A serine near the end of a helix offered both its backbone and a small packing surface to a nanobody. It belonged to our target, a YbjQ family protein from Morganella.

Here is the target: MGIFSKNKKIENVISSHSTACFTSSVIPSRKVITNLGMVKASISYRFCGTYDGDDNLIHDELVKKANSVGGNAIINFRYDTFLFQSGGDGWNNAFIIAYGDAVIISDEES

And here is the starting nanobody: EVQLVESGGGVVQPGGSLRLSCAASGFIISDWVNYWYRQAAGIERELIASISTADITYYVDSVKGRFTISRDNSENTMYLQMNSLRAEDTGLYYCTALLLYVENPRVRRRAYWGQGTLVTVSS

Backbone model:
């Protein structure tokens, strides 16, 4: 076994268990095999003062929804946000929706 | 070590049936979207079926109604039941459960295409 094969383990691919989100309808050097339709995720953050929410939570939820319908990537990805005051002085809610199309892409460059 | 091993291919007459298996080791197959691909001579690999992490199935039109994808999580194995086989179903069949695309440049993308299992439909 040569030293040059240390990155052939599938573990490196598994350890990055995520589906990439692309704002474009195309992914460079990859073929979109099929479009499985729109997925969306939303979350409400309640905060006082400056917004400090973790936007990664909504990304992770959207990725889960894409995987649940069989997608391995998301194209035409977008966020929309809305803020409103609730609960008292200085308290706000952020409503955040993320959406895009769940797709199956090739693992090989086309 | 992570492995996917396809089996169950063979020679069958038109109208016959075969059941392919894709045995996974080193990971839990149901944690991932699973796919069956096939490749006929001189043609690029084509997706034919998938099963999502929520057991939602997808089939291309050419196999819909004839092929059924399933998983047995206690055996960590995915299956493809192929019925009403036609000559055009001849090809090398591959499974994958680790088809990922990520933007992180430190993560190598891996397509694990085993050797496949050959299905020949001939009279």
């Amino acid at each position: 076994m040569g030293i040059f094969s240390k990155n052939k383990k599938i573990e490196n691919v598994i350890s990055s268990h995520s589906t990439a989100c692309f704002t474009s309808s195309v992914i460079p050097s990859r073929k979109v095999i099929t479009n499985l339709g729109m997925v969306k995720a939303s979350i409400s953050y309640r905060f006082c003062g400056t917004y400090d929410g973790d936007d990664n939570l909504i990304h992770d939820e959207l990725v889960k929804k894409a995987n649940s319908v069989g997608g391995n990537a998301i194209i035409n990805f977008r966020y929309d946000t809305f803020l409103f005051q609730s609960g008292g002085d200085g308290w706000n809610n952020a409503f955040i929706i993320a959406y895009g199309d769940a797709v199956i892409i090739s693992d090989e460059e086309s | 070590e992570v492995q996917l091993v396809e089996s169950g291919g063979g020679v069958v007459q038109p109208g016959g049936s075969l059941r392919l298996s894709c045995a996974a080791s080193g990971f839990i197959i149901s944690d991932w979207v699973n796919y069956w691909y096939r490749q006929a001579a001189g043609i690029e690999r084509e997706l034919i079926a998938s099963i999502s992490t929520a057991d939602i199935t997808y089939y291309v039109d050419s196999v819909k109604g004839r092929f059924t994808i399933s998983r047995d999580n206690s055996e960590n194995t995915m299956y493809l039941q192929m019925n009403s086989l036609r000559a055009e179903d001849t090809g090398l069949y591959y499974c994958t459960a680790l088809l990922l695309y990520v933007e992180n440049p430190r993560v190598r993308r891996r397509a694990y295409w085993g050797q496949g299992t050959l299905v020949t439909v001939s009279s």

We count residues sequentially along each chain, without an antibody numbering scheme. That serine, Ser68, met the binder's CDR2 loop, while its neighbours Asn67 and Gly70 met CDR1. CDR3 reached target Val13 and Ala20. Every structure we will discuss was predicted by computer, and every outcome was calculated from the modelled interface rather than measured. Each trial began from the best design so far, which we call the baseline.

## Trial 1: Tyr101→Phe

Let's begin in CDR3, where Tyr101 rested against target Ala20. Phenylalanine removed its hydroxyl, and predicted binding was essentially unchanged, so the baseline stayed. The binder shifted, leaving the new ring grazing target Ile14. The hydroxyl apparently contributed little.

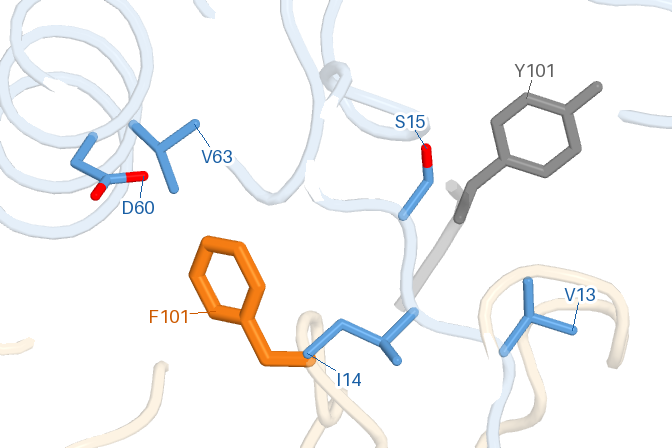
Tyr101→Phe, with the old binder laid onto the new pose, shows the old side chain in gray, the new in orange, and target residues including Val13, Ile14 and Ser15 in blue. In every panel, a dashed line is a polar contact in that particular model; the text goes by what most predictions agree on, which may be fewer bonds.

## Trial 2: Ser52→Thr

In CDR2, Ser52 hydrogen-bonded to the backbone of target Ser68 and nestled against Ser68 and Val69. Threonine, which keeps the hydroxyl and adds a methyl group, was expected to hurt and was dropped. The variant could not be placed reliably, so crowding by that methyl was only a plausible explanation.

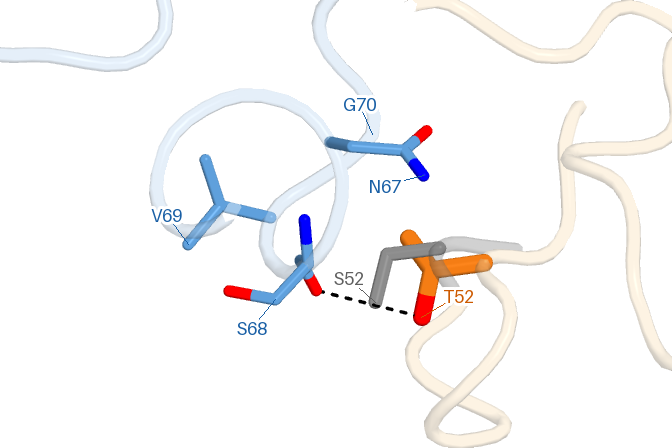
Ser52→Thr beside target Asn67, Ser68, Val69 and Gly70.

## Trial 3: Tyr101→Trp

Back at binder Tyr101, against target Ala20, the ring was enlarged to tryptophan. This was predicted to be neutral, and tyrosine remained. In a shifted pose, the indole only brushed target Thr19, Ala20 and Arg30, probably burying too little of its extra surface to matter.

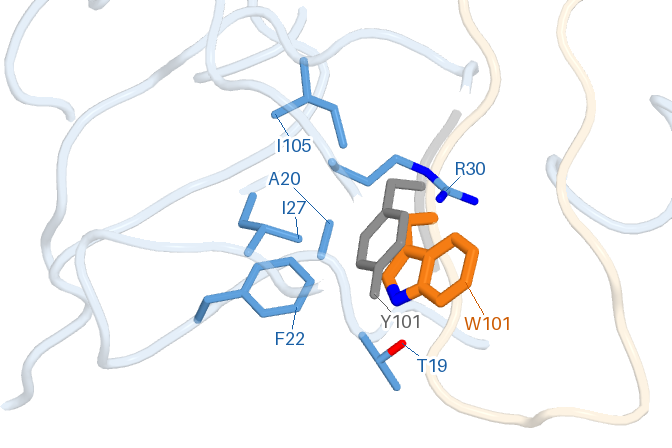
Tyr101→Trp with target Thr19, Ala20, Phe22 and Arg30.

## Trial 4: Ser52→Tyr/Tyr112→Trp

Here large aromatics replaced Ser52, bonded to the target's Ser68 backbone, and CDR3's Tyr112, which had no consistent partner. The variant was predicted to bind more weakly and was set aside. No dependable pose emerged. A ring may have been too bulky for the helix end, but either change could have been responsible.

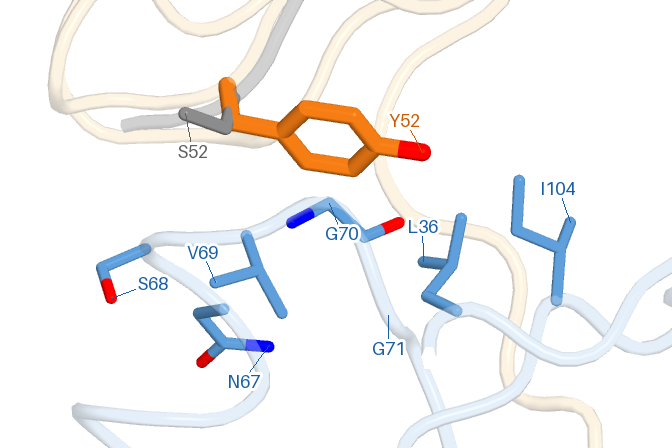
Ser52→Tyr, laid onto the earlier design's pose, near target Leu36, Ser68, Val69 and Gly70.

## Trial 5: Tyr58→Leu/Glu103→Arg

CDR2's Tyr58 lay against target Thr34, while CDR3's Glu103 just skimmed target Phe22. Leucine and arginine took their places. Predicted binding was improved, and both changes entered the baseline.

The pose moved, and Arg103 formed a salt bridge with Asp60 on the target helix, while Leu58 lightly touched target Thr34 and Leu36. A positive side chain suits an aspartate neighbour, making the charge reversal an attractive explanation, although neither change was tested alone.

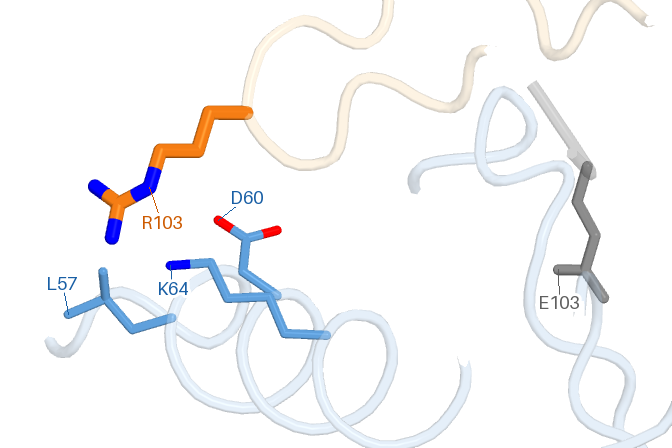
Glu103→Arg, with the old binder laid onto the new pose, near target Leu57, Asp60 and Lys64.

## Trial 6: Tyr35→Leu

Now consider CDR1, where Tyr35 hydrogen-bonded to the backbone of target Gly70 and leaned on target Ile104. Leucine was expected to reduce affinity sharply, so tyrosine stayed. The model gave no trustworthy pose. Leucine is shorter and has no hydroxyl, so it presumably could not combine hydrophobic packing with a bond to the backbone.

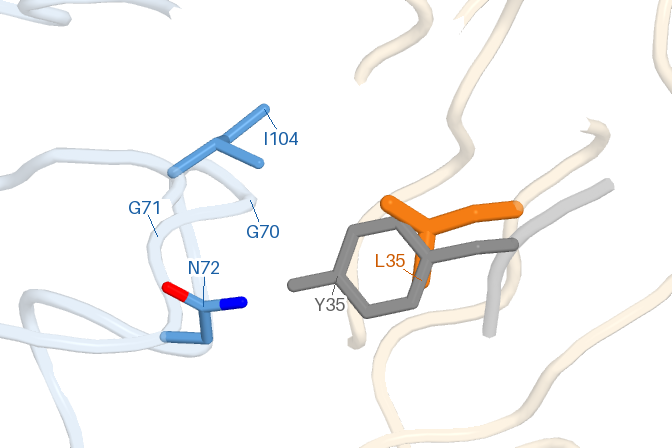
Tyr35→Leu beside target Gly70, Gly71, Asn72 and Ile104.

## Trial 7: Val107→Ile

CDR3's Val107 had no stable contact with the target. Lengthening it to isoleucine left predicted binding about the same, and the change was not kept. Binder Trp113 picked up a contact with target Asp107, but the isoleucine itself found no partner, so its extra carbon seemingly had nothing to bury against.

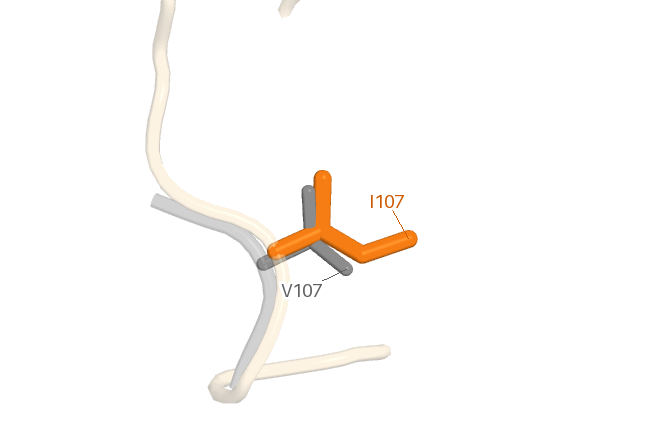
Val107→Ile, with no target residue close enough to be drawn.

## Trial 8: Arg108→Glu

Next door, binder Arg108 also lacked a regular partner. Reversing its charge with glutamate was predicted to be strongly beneficial, and this became the baseline.

The binder settled into a different pose, with the glutamate hydrogen-bonded to target His17. Binder Leu100 gained a backbone hydrogen bond to target Asn67 and contact with target Ala73, and binder Val102 met target His59. Meanwhile, Arg103 lost its salt bridge to target Asp60, and binder Ala111 left target Asp107. The gain may therefore have come from reseating CDR3 as a whole more than from any single bond.

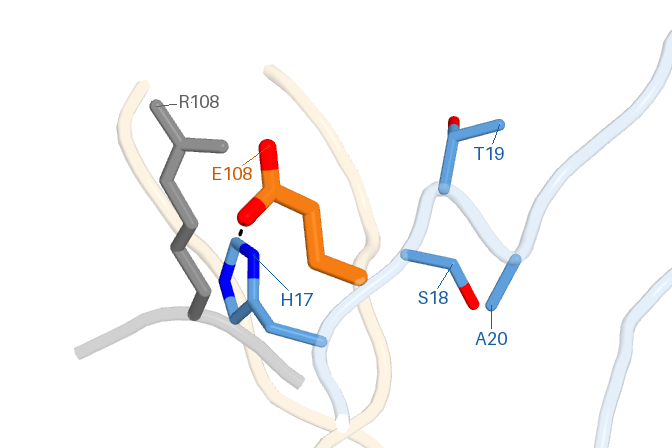
Arg108→Glu, with the old binder laid onto the new pose, alongside target His17, Ser18, Thr19 and Ala20.

## Trial 9: Arg109→Ser/Tyr112→Asn

In this pose, binder Arg109 bonded to target Ser18 through both backbone and side chain. It also hydrogen-bonded to the target's Asn72 backbone and lay against Ala20 and Ile105, close to the like charge of Arg30. Binder Tyr112 now covered target Val13 and Ser15.

With serine and asparagine substituted, predicted binding was greatly reduced, and the baseline stood. Neither new residue held a contact, the pose shifted, and binder Leu100 and Val107 lost packing too. Small polar side chains probably offered too little surface to hold CDR3 along the target strand, though we cannot divide the loss between them.

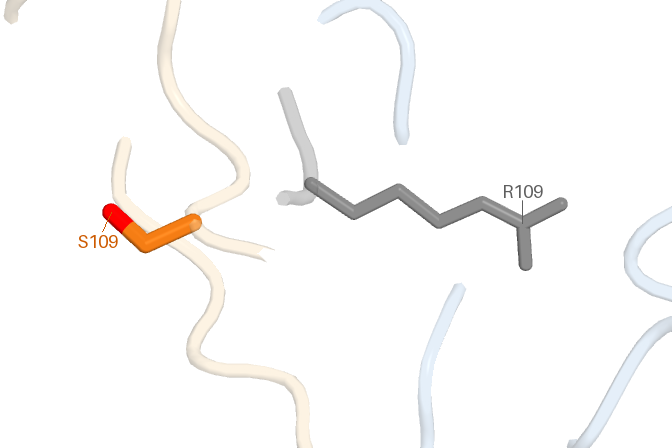
Arg109→Ser, with the old binder laid onto the new pose and no target residue near enough to draw.

## Trial 10: Ala111→His

Binder Ala111 paired backbone to backbone with target Ser16. Histidine was expected neither to help nor to hurt, and was not adopted. The pairing survived, as a main-chain bond often can when the side chain changes. Elsewhere, binder Tyr35 traded target Ile104 for Asn72, and contacts with target Ile33 and Ile105 lapsed.

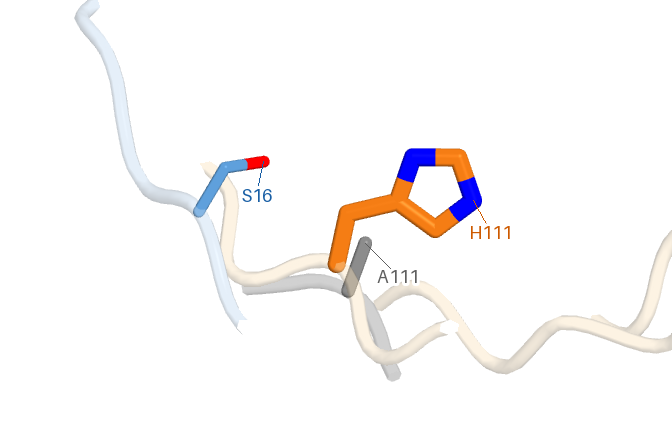
Ala111→His next to target Ser16.

## Trial 11: Ser52→Leu

We return to binder Ser52, still tucked against target Ser68 and Val69. Leucine there was predicted to be highly deleterious and was discarded. There was no reliable pose to inspect, but added bulk and the loss of the hydrogen-bonding hydroxyl were likely causes.

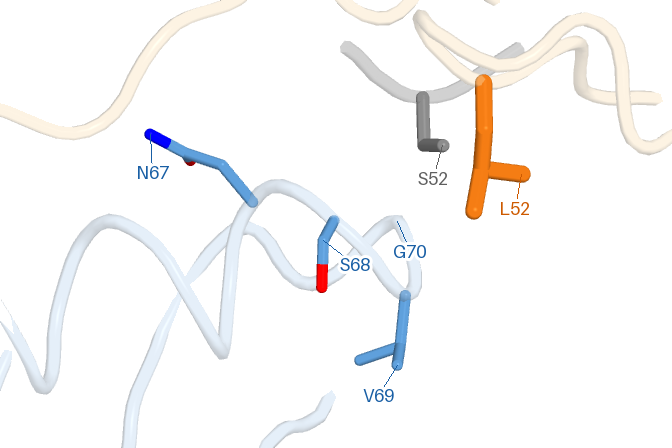
Ser52→Leu with target Asn67, Ser68, Val69 and Gly70.

## Trial 12: Arg109→Tyr

This time binder Arg109, which engaged target Ser18, Ala20, Asn72 and Ile105, changed alone to tyrosine. Predicted affinity hardly moved, and arginine was retained. Tyrosine preserved the backbone pairing with Ser18, lay across target His17, Ser18 and Ala20, and hydrogen-bonded to target Arg30. Those interactions may have offset the ones lost, suggesting that a positive charge was dispensable here.

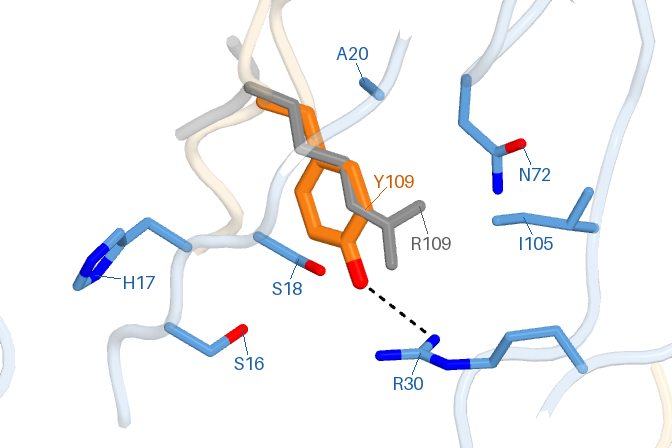
Arg109→Tyr among target His17, Ser18, Ala20 and Arg30.

## Trial 13: Val107→Ile

Binder Val107 by now paired with the backbone of target Ala20 and touched Ala20, Cys21 and Val63. In this setting, isoleucine was expected to enhance affinity, and it joined the baseline. It kept those contacts and also reached target His59. Recall that the same change was predicted to be neutral in trial 7. The extra carbon apparently became useful once the loop lay against the target.

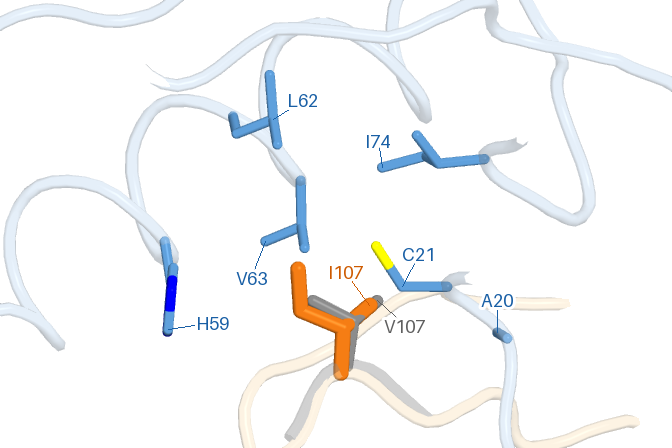
Val107→Ile among target Ala20, Cys21, His59 and Val63.

## Trial 14: Ser52→Met/Tyr101→Glu

Methionine replaced binder Ser52, the partner of target Ser68, and glutamate replaced Tyr101, which now grazed target His17 and Val63. This design was predicted to bind far more weakly and went no further. It yielded no convincing pose. The result fitted the earlier signs of limited room at position 52, but the new charge at 101 could also have contributed.

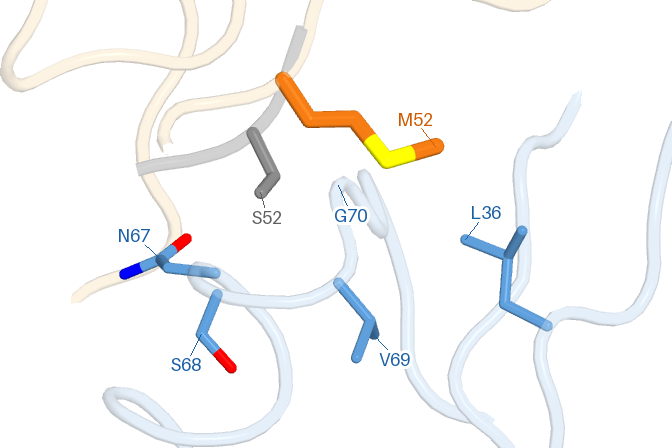
Ser52→Met near target Leu36, Asn67, Ser68 and Val69.

## Trial 15: Val33→Thr

CDR1's Val33 sat against target Asn67 and Gly70. Threonine, similar in shape but polar, left predicted binding effectively unchanged, so valine stayed. The new residue still touched Gly70 and hydrogen-bonded to the Asn67 backbone. That bond may only have repaid the cost of taking a hydroxyl out of water, although CDR3 contacts also rearranged, including loss of the bond from binder Asn104 to target Asn56.

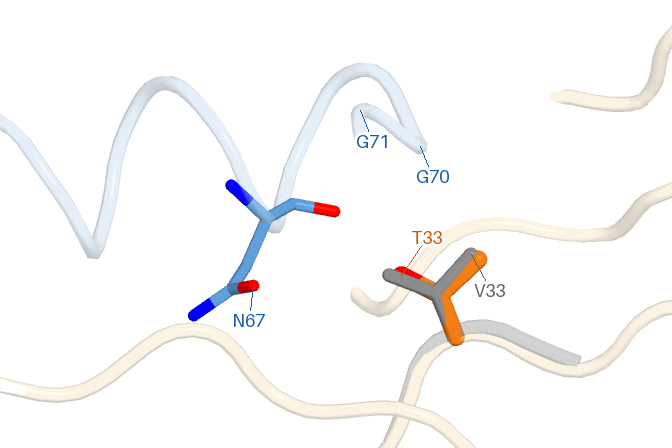
Val33→Thr beside target Asn67, Gly70 and Gly71.

## Trial 16: Pro105→Gly/Glu108→Arg

In CDR3, Pro105 lightly touched target Asn56 and His59, and Glu108 now rested on target Ser18. Introducing glycine and restoring arginine was predicted to be neutral, leaving the baseline in place. The glycine backbone hydrogen-bonded to His59, arginine kept the Ser18 contact, and binder Asn104 lost its hold on Asn56.

Notice how this qualifies trial 8: glutamate was not essential in this background. Glycine may have compensated, or Ile107 may have steadied the loop, but the contacts did not settle the question.

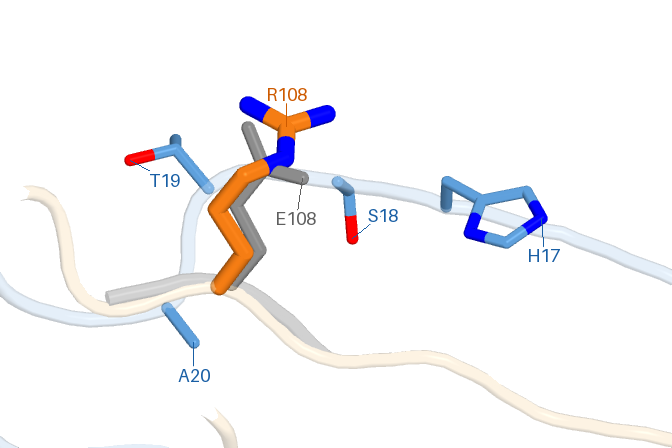
Glu108→Arg alongside target His17, Ser18, Thr19 and Ala20.

## What the predictions favored

The best design overall came from trial 13. It carried Tyr58→Leu/Glu103→Arg/Val107→Ile/Arg108→Glu and was predicted to bind much more tightly than the start, with a confidently modelled interface.

Here is its sequence: EVQLVESGGGVVQPGGSLRLSCAASGFIISDWVNYWYRQAAGIERELIASISTADITLYVDSVKGRFTISRDNSENTMYLQMNSLRAEDTGLYYCTALLLYVRNPRIERRAYWGQGTLVTVSS

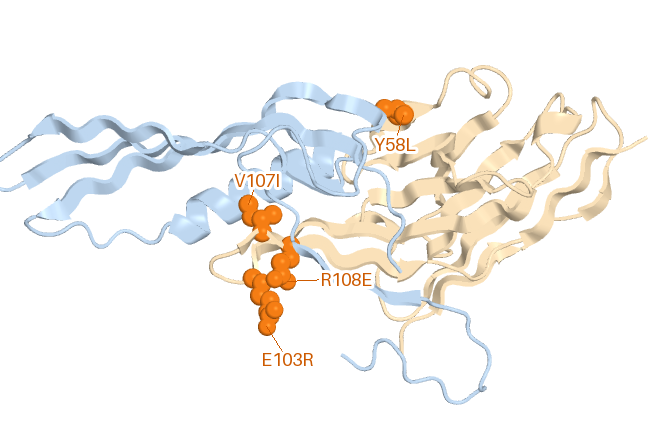
The whole final complex, with the target pale blue, the binder pale orange, and side chains that differ from the start as orange spheres.

So what did this target want? At the end of its helix, the predictions favored hydroxyls able to reach the backbone: a small serine at binder position 52 and a tyrosine at 35. Position 33 accepted either valine or threonine.

Along the target stretch from Ile14 to Ala20, they favored backbone pairing through binder residues 107, 109, 111 and 113. Hydrophobic side chains at 100, 102 and 107 met the target helix around Val63, with isoleucine preferred to valine at 107 once the loop was seated. Arginine or tyrosine served at 109, while 111 tolerated histidine and 101 other aromatics in the settings tried. Glutamate at 108 and the Leu58/Arg103 pair were favored when introduced, although the glutamate's advantage appeared to depend on context and the Arg103 salt bridge did not last.

The predictions argued against enlarging Ser52, trading Tyr35 for leucine, or shrinking 109 and 112 together to small polar residues.